Student: The target is ferrous iron transport protein A from Planctomycetota: MRFLRKVARMSSAISQTLPLELLATGEQGTVIEVDGDPNLVIRLEEIGLHSGVVVRMIQPGSPCILEINHQRYSFRFDESTQVFVDLTP

The starting design is an 89-residue minibinder: DDELDRLMEVVYRLVSRAKKEAPNISEEAMEEVQRQYDAIMEKFAKVREGPEDDEESEELMEELIEEIRKFIKSMVRILREAREKKQEQ

In silico complex, binder last:
């Protein structure tokens, strides 16, 4: 049974959602959802990260370097916070 | 419905990445991932069939979404650790 291969083919025809932390260098996406600890959500909003904003991964890691509105920010995600982005093709 | 579709797309992508990073992921972590994934897929199939009881259907969906979000958090942690191990070389 080739279930996983079939599923991967189907998902390529739909939006490409991924946790922001897992973007590779140079990848970018539009923020869809920010979920998690209120303190971290507030810090993300302070650097301009909220639904609808385009974010680019400059350097993955912990901390990572993100580009938002032509500015670069060092940010450390924890397990209480998830940012989902829709990848730009 | 849209939330479930979006979260399952994230699950599929994370599983695909985990297979690529398998050499950098411990056997214990891979076994836990497989167990969580199998449980999600079983419950997803039941949700897709559409239980006859509306109350059971809603409860099953809520449980599934929570399990998926938990799985996503585990996978992000595991893949971050695998990426860091690769970078140390």
């Amino acid at each position: 049974m080739r279930f996983l291969r079939k599923v991967a083919r189907m998902s390529s025809a739909i939006s490409q959602t991924l946790p922001l932390e897992l973007l590779a260098t140079g990848e970018q996406g539009t923020v869809i959802e920010v979920d998690g600890d209120p303190n971290l959500v507030i810090r993300l909003e302070e650097i301009g990260l909220h639904s609808g904003v385009v974010v680019r991964m400059i350097q993955p890691g912990s901390p990572c370097i993100l580009e938002i509105n032509h500015q670069r920010y060092s940010f450390r995600f924890d397990e209480s916070t998830q940012v989902f982005v829709d990848l730009t093709p | 419905d849209d939330e479930l579709d979006r979260l399952m797309e994230v699950v599929y992508r994370l599983v695909s990445r985990a297979k690529k990073e398998a050499p950098n992921i411990s056997e214990e972590a891979m076994e836990e991932v497989q167990r969580q994934y199998d449980a999600i897929m079983e419950k997803f199939a039941k949700v897709r069939e559409g239980p006859e009881d509306d109350e059971e259907s809603e409860e099953l969906m809520e449980e599934l979404i929570e399990e998926i979000r938990k799985f996503i958090k585990s996978m992000v942690r595991i893949l971050r650790e695998a990426r860091e191990k690769k970078q140390e070389q």

Tutor: Every structure and binding verdict here comes from computation, not measurement.

Student: Would V10M+R17A+L79A+R83Q hurt the binder's grip on the target?

Tutor: Yes, predicted binding is far weaker, with no reliable pose. In the starting design, binder Val10 rests on target Thr17 and Pro19, while binder Arg17, Leu79 and Arg83 surround target Leu22, the arginines hydrogen-bonding to its backbone. Shortening those side chains probably exposes that patch. The start remains the running best.

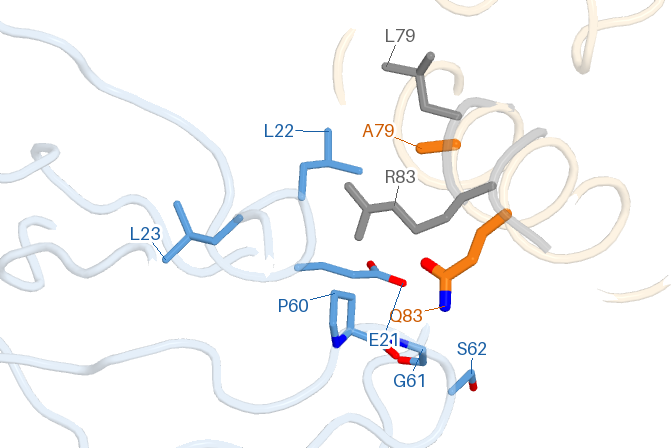
R83Q and L79A, overlaid on the earlier pose near target Glu21, Leu22 and Pro60, with old side chains gray, new ones orange and target residues blue. These views use one predicted model apiece and draw its polar contacts as dashes; the description keeps to bonds found in a majority of the models.

Student: Is it correct that E9Q+V10K+R13Q outperforms the running best?

Tutor: No, it is predicted to underperform, and its placement is uncertain. In the running best, binder Glu9 hydrogen-bonds to target Ser15, and binder Arg13 lies against target Gln16 and Leu18. Lysine also brings charge into Val10's largely nonpolar site, a plausible cost that these swaps don't isolate.

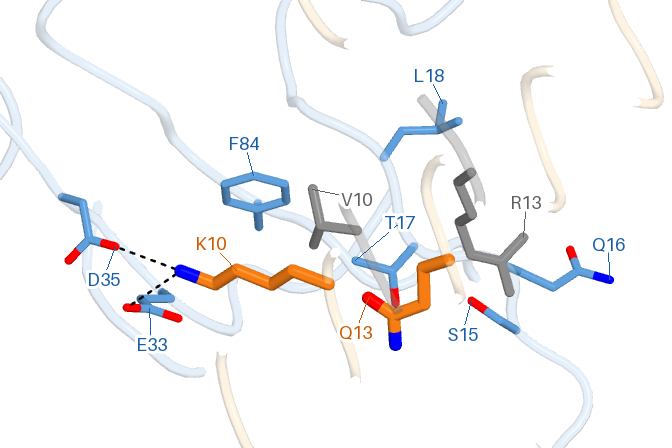
R13Q and V10K near target Gln16, Thr17, Leu18 and Phe84.

Student: How does R6Q+E9L+K73M+R77K affect affinity?

Tutor: Predicted affinity decreases, again without a dependable pose. The swaps disturb binder Arg6 on target Thr17 and Ile32, binder Lys73 on target Gln82, and binder Arg77's salt bridge to target Glu79. Leucine also cannot make Glu9's side-chain hydrogen bond, but the blame can't be assigned.

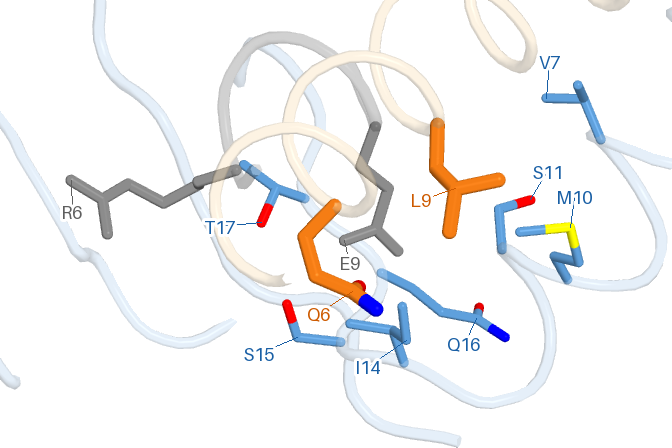
R6Q and E9L, overlaid on the earlier pose near target Ser15, Gln16 and Thr17.

Student: True or false: A18L+V33I+Q34E+V76T would boost affinity.

Tutor: True, predicted affinity goes up, making this the running best. Binder positions 18, 33 and 34 previously have no lasting contact. In a shifted pose, Leu18 reaches target Leu4, while Ile33 and Glu34 meet target Phe3. Binder position 76 leaves target Pro19 for Glu21 and Leu22, and its new hydroxyl can explain a hydrogen bond to target Gln82. Broader coverage of the target's N-terminal helix may well contribute.

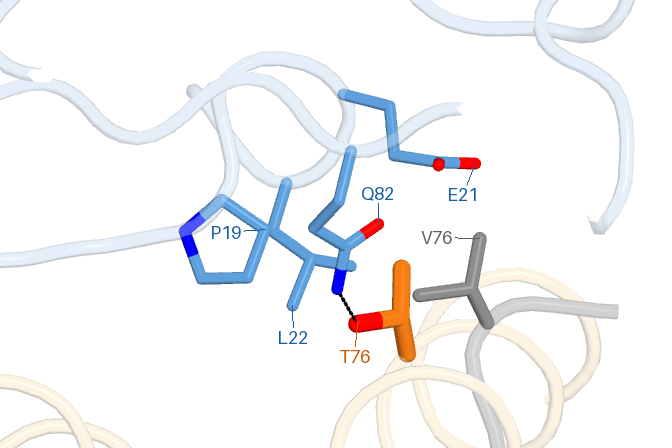
V76T among target Pro19, Glu21, Leu22 and Gln82.

Student: Would L7Q+R13H+M30S+L79Q weaken the grip?

Tutor: Yes, severely in the prediction. Binder position 7 loses target Phe84, and binder position 30 trades target Phe3 and Leu4 for Met1. Binder Gln79 still touches target Leu22, and binder His13 spreads along target Ile14 through Leu18. Making hydrophobic contact residues polar probably outweighs that wider reach.

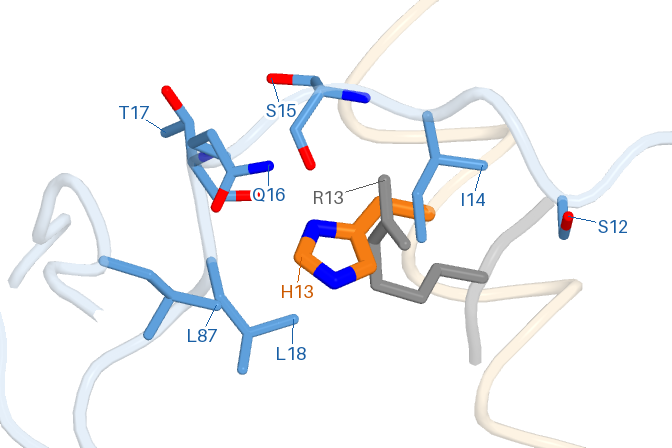
R13H beside target Ile14 through Leu18.

Student: Is it fair to say R6I+S16Q+S74L beats the running best?

Tutor: Yes, it is predicted to bind better, and all its swaps carry forward. Binder Ile6 keeps Arg6's contact with target Ile32, a good hydrophobic match, but gives up a salt bridge to target Glu33. Binder Gln16 and Leu74 make no lasting contact. Elsewhere, binder Met8 meets target Met10 and binder Glu9 pairs with target Arg9, so the source of the gain is unclear.

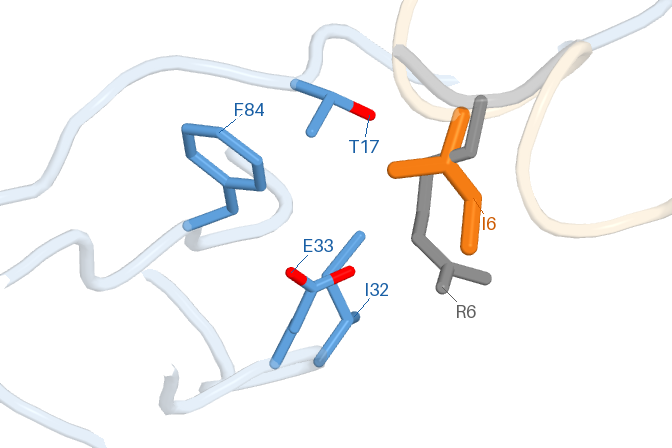
R6I near target Thr17, Ile32, Glu33 and Phe84.

Student: Evaluate the effect of R13L+E34F+K73E+R83S.

Tutor: Predicted affinity falls steeply, and no trustworthy pose emerges. Leucine removes binder Arg13's like-charge encounter with target Arg9. However, phenylalanine cannot keep binder Glu34's salt bridge to target Lys6, and serine is probably too short to replace binder Arg83 at target Glu21's backbone. Binder position 73, on target Gln82, also turns negative beside an acidic region.

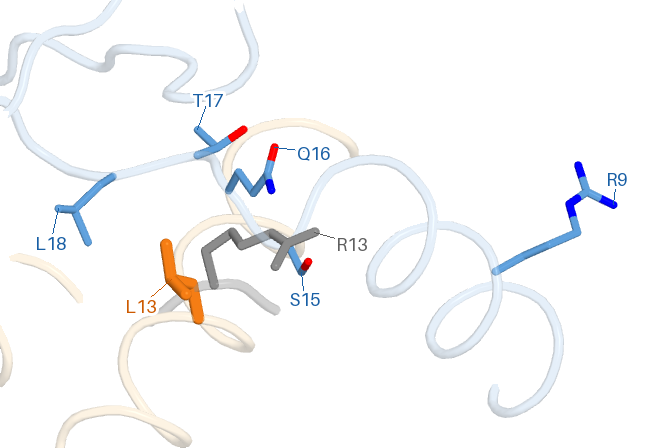
R13L near target Arg9, Gln16, Thr17 and Leu18.

Student: True or false: I6V+L7F+R13L+R77Y would raise affinity.

Tutor: False; predicted affinity goes down sharply. Binder Val6 touches target Thr17 instead of Ile32, and binder Tyr77 loses arginine's faint contact with target Glu79. Binder Phe7 still meets target Phe84, and binder Leu13 keeps target Gln16 through Leu18. Binder Arg69's salt bridge to target Glu33 disappears, but these changes hardly explain so large a drop.

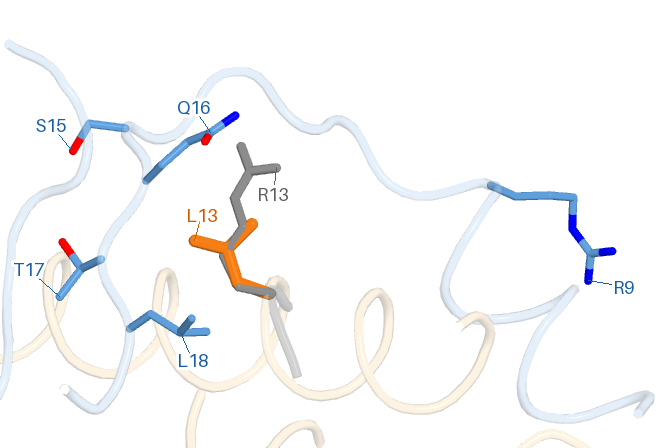
R13L alongside target Ser15, Gln16, Thr17 and Leu18.

Student: Would M8E+D38S+I72Q+R83Q hurt binding?

Tutor: Yes, the predicted loss is large, and the binder finds no convincing placement. Binder Met8 and Ile72, which cover target Met10 and Phe84, become polar. Serine cannot keep binder Asp38's salt bridge to target Lys6, and binder Arg83's backbone bond to target Glu21 is at risk. Any of these could matter.

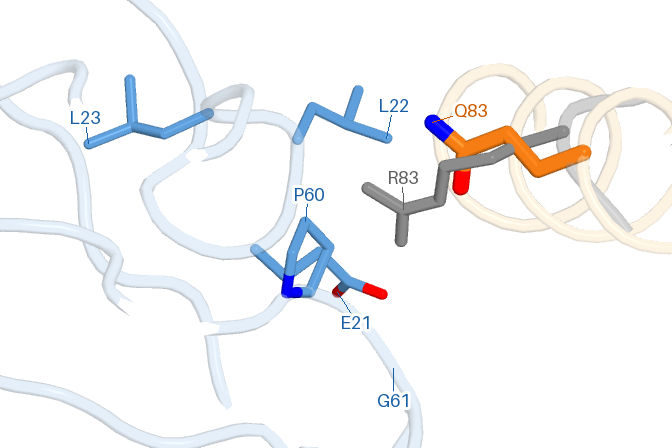
R83Q, overlaid on the earlier pose near target Glu21, Leu22 and Pro60.

Student: Is it correct that R13Y+R80K outperforms the running best?

Tutor: Correct, according to the prediction, and it becomes the running best. Binder Tyr13 lies on target Ser15 and Leu18, without arginine's like-charge encounter with target Arg9. Binder Lys80 keeps the salt bridge to target Glu21 and adds packing there. The aromatic ring may suit this surface, but neutrality alone is no guarantee: glutamine, histidine and leucine at 13 all appear in losing combinations.

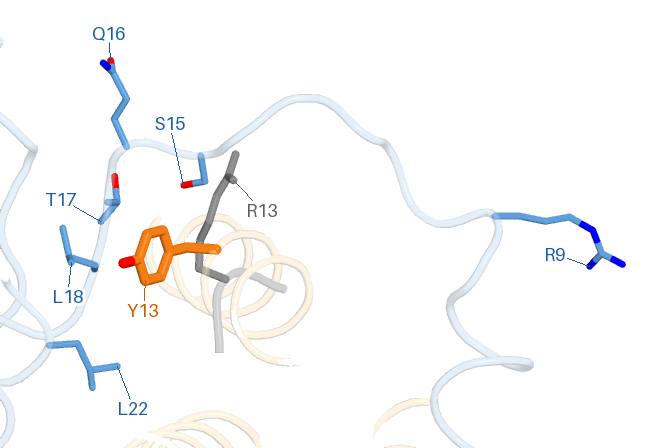
R13Y near target Arg9, Ser15 and Leu18.

Student: What does Q16S+R17I+K19R+T76D do to affinity?

Tutor: Predicted affinity decreases greatly. In the running best, binder Gln16, Arg17 and Lys19 hydrogen-bond to the backbone of target Ser11, Leu22 and Val7, respectively, and their replacements lose those bonds. Binder Asp76 also exchanges threonine's packing on target Glu21 and Leu22 for a negative charge beside Glu21, which is probably repulsive.

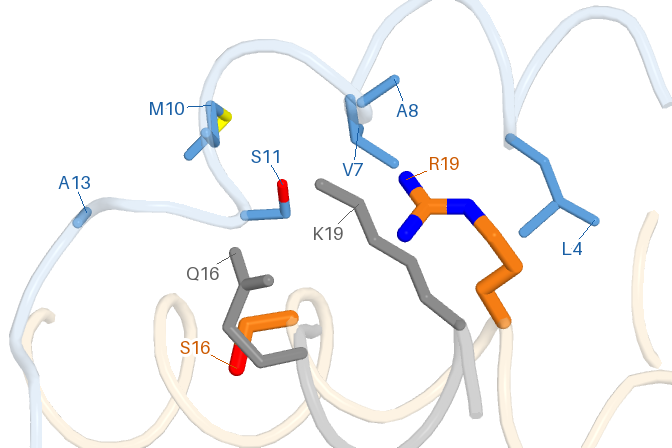
K19R and Q16S near target Leu4, Val7, Ala8 and Ser11.

Student: True or false: Q16K+K19V+M30L+I33V would boost affinity.

Tutor: False; predicted affinity drops a long way. Binder Val19 touches target Leu4 and Ala8 but loses lysine's hold on Val7. Binder Lys16 bonds to target Met10 and Ser12 instead of Ser11. Binder Leu30 and Val33 both keep target Phe3, though position 30 loses Met1. A poorer fit along the target's helix is plausible, but the size of the loss is unexplained.

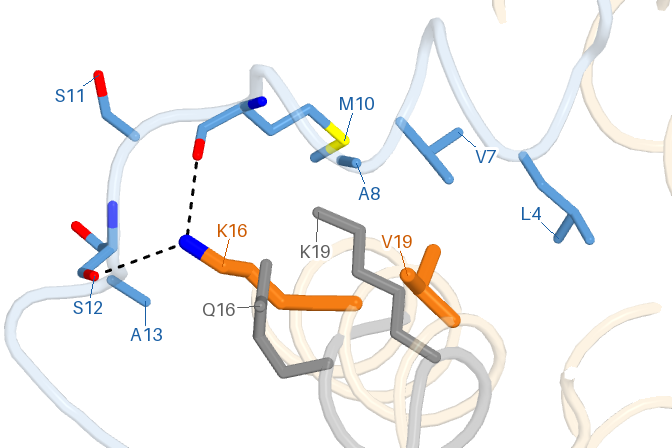
K19V and Q16K along target Leu4, Val7, Ala8, Met10 and Ser12.

Student: Would V10D+E34S hurt the grip?

Tutor: Yes, predicted binding is much weaker, with no credible pose. Binder Val10 nestles among target Thr17, Pro19 and Phe84, where burying a carboxylate should be costly. With methionine and lysine also in losing variants, that site seems to prefer something compact and nonpolar. Yet serine also removes binder Glu34's salt bridges to target Arg2 and Lys6, so either swap may be responsible.

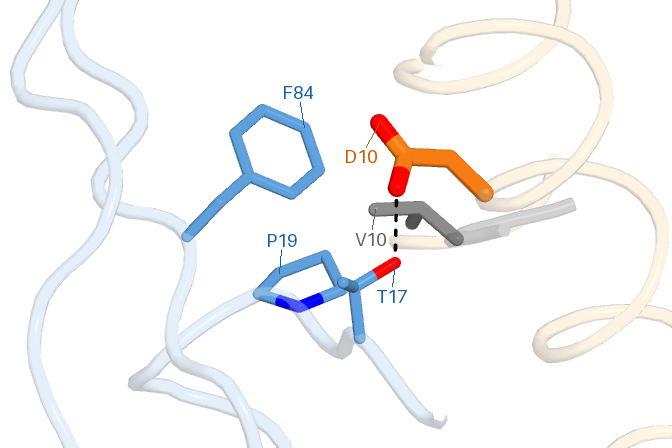
V10D among target Thr17, Pro19 and Phe84.

Student: Is it correct that V15I+K19M+I72V does better than the running best?

Tutor: No, it is predicted to do worse. Binder Ile15 keeps target Val7 but trades Met10 for Leu4, and the smaller binder Val72 still touches target Phe84. Binder Met19 moves to target Met1, Leu4 and Arg5, giving up the backbone bond to Val7. That bond is a suspect, since every replacement of Lys19 so far loses it.

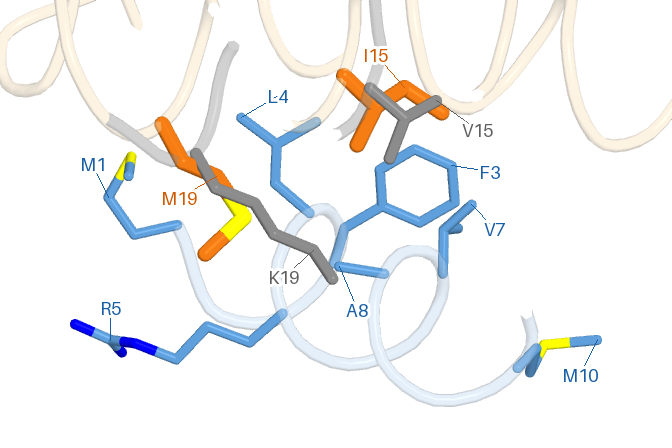
K19M and V15I near target Met1, Leu4, Arg5, Val7 and Met10.

Student: Evaluate V15M+F71D+R83Q.

Tutor: Predicted affinity decreases. Binder Met15 only grazes target Phe3, where valine covers Val7 and Met10, and binder Gln83 loses the bond to target Glu21's backbone. Binder Phe71 has just a faint contact with target Phe3 to lose, so aspartate there may act mainly by unsettling the binder's own core.

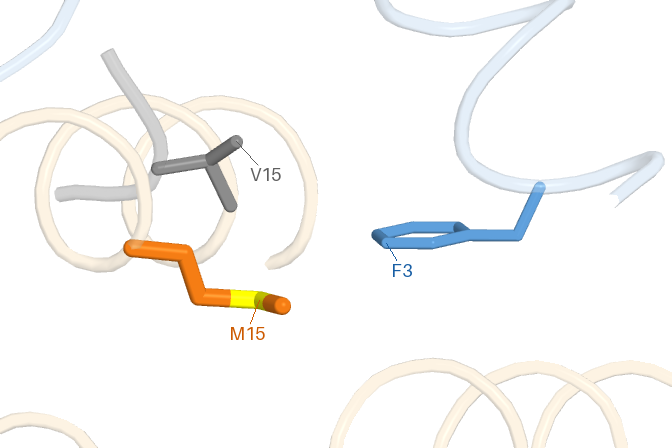
V15M near target Phe3, with the old binder overlaid on the new pose.

Student: True or false: L7M+L14M+Q87A would increase affinity.

Tutor: False; predicted affinity goes down. Binder Met7 loses leucine's contact with target Phe84, while binder Met14 keeps target Pro19. Binder position 87 makes no lasting contact either way. Flexible methionine may fill these sites less snugly than branched leucine.

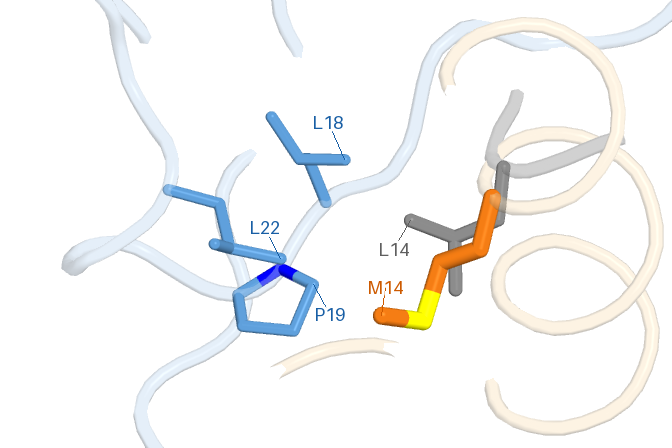
L14M near target Leu18, Pro19 and Leu22.

Student: Would V15I+N24F+E34D+K73S hurt binding?

Tutor: No, it is predicted to improve binding and becomes the running best. Binder Ile15 adds target Phe3 to Val7 and Met10. Binder Asp34 keeps target Phe3 and the Lys6 salt bridge, though not Arg2. Binder Ser73 retains the bond to target Glu79's backbone and hydrogen-bonds to Gln82 in place of packing. Binder Phe24, in a loop, stays clear of the target. V15I also appears in a losing round, so its value may depend on the accompanying residues.

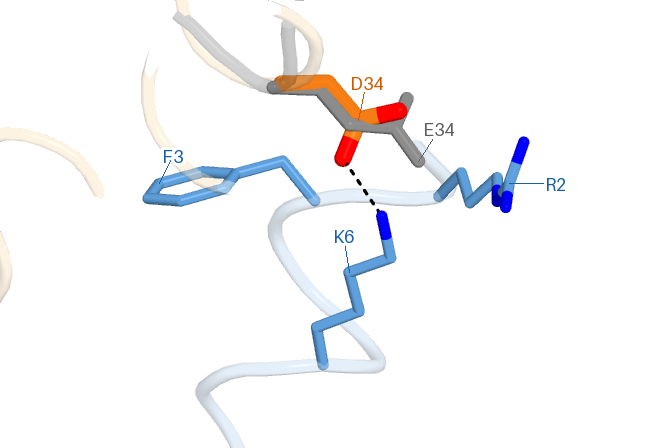
E34D beside target Arg2, Phe3 and Lys6.

Student: Is it correct that E3R+L7V+E9D+D34E outperforms the running best?

Tutor: Incorrect; it underperforms in the prediction. Binder Arg3 removes a like-charge pairing with target Glu33 but scarcely reaches it, and binder Asp9 keeps the backbone bond to target Ser15. Binder Val7 only brushes target Phe84, while binder Glu34 pairs with target Arg2 instead of Lys6. Binder Lys19 also loses target Val7. Looser packing probably outweighs the charge relief.

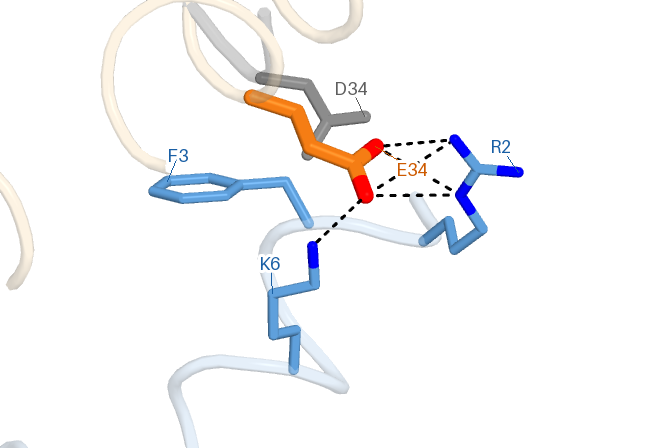
D34E beside target Arg2, Phe3 and Lys6.

Student: How does I15T+A22G+D38N+L79V affect affinity?

Tutor: Predicted affinity decreases, and the pose shifts. Binder Thr15 loses target Phe3, Val7 and Met10, binder Gly22 loses a slight touch on target Leu4, and binder Asn38 gives up the salt bridge to target Lys6. Binder Val79 still meets target Leu22. The likely cost is a weaker hold on the target's N-terminal helix.

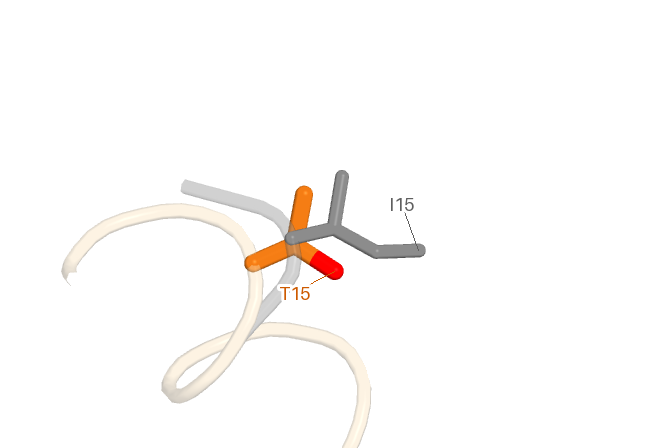
I15T, with the old binder overlaid on the new pose and no target residue close enough to draw.

Student: Which design comes out best overall?

Tutor: The one from the V15I+N24F+E34D+K73S round: DDELDILMEVVYYLIQRLKKEAPFISEEAMEEIDRQYDAIMEKFAKVREGPEDDEESEELMEELIEEIRKFISLMTRILKEAREKKQEQ

Relative to the start, it carries R6I+R13Y+V15I+S16Q+A18L+N24F+V33I+Q34D+K73S+S74L+V76T+R80K. It is predicted to bind far better, with a confidently modelled interface.

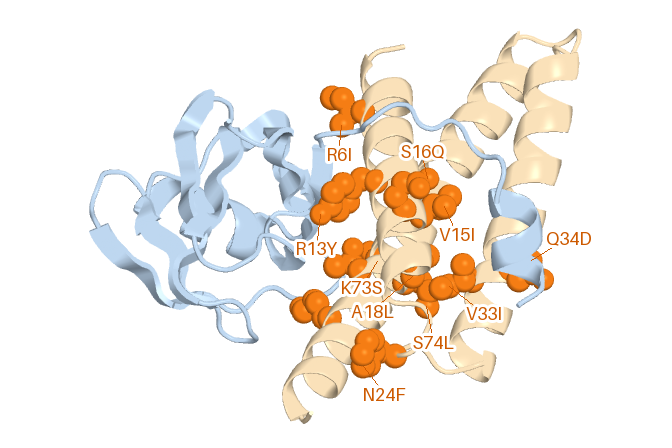
The final complex, with the target pale blue, the binder pale orange and side chains that differ from the start as orange spheres.

Student: What does this target want from a binder?

Tutor: The predictions favor hydrophobic cover over several patches, though the swaps come in groups and individual preferences are inferences. Binder Leu7, Val10 and Ile72 cover target Phe84, with Val10 and Leu14 on target Pro19 and Ile6 on target Ile32. Binder Thr76 and Leu79 cover target Leu22, and binder Tyr13 lies on target Leu18. The target's N-terminal helix takes binder Ile15, Ile33 and Tyr37 around Phe3 and Val7, with binder Met30 on Leu4.

Around these patches, the predictions favor complementary charges: acidic binder residues at 34 and 38 for target Lys6, and basic ones at 69, 77 and 80 for target Glu33 and Asp35, Glu79, and Glu21, respectively. Binder Lys19 and Arg83 supply long donors to the backbone of target Val7 and Glu21, and binder Ser73 offers a small hydroxyl near target Gln82.

They disfavor polar or charged residues at binder positions 7, 10, 15, 72 and 79, an acid at 76 beside target Glu21, and replacing Lys19 or Arg83. Even conservative swaps of binder Leu7 appear only in variants predicted to bind worse, so shape seems to matter as well as hydrophobicity.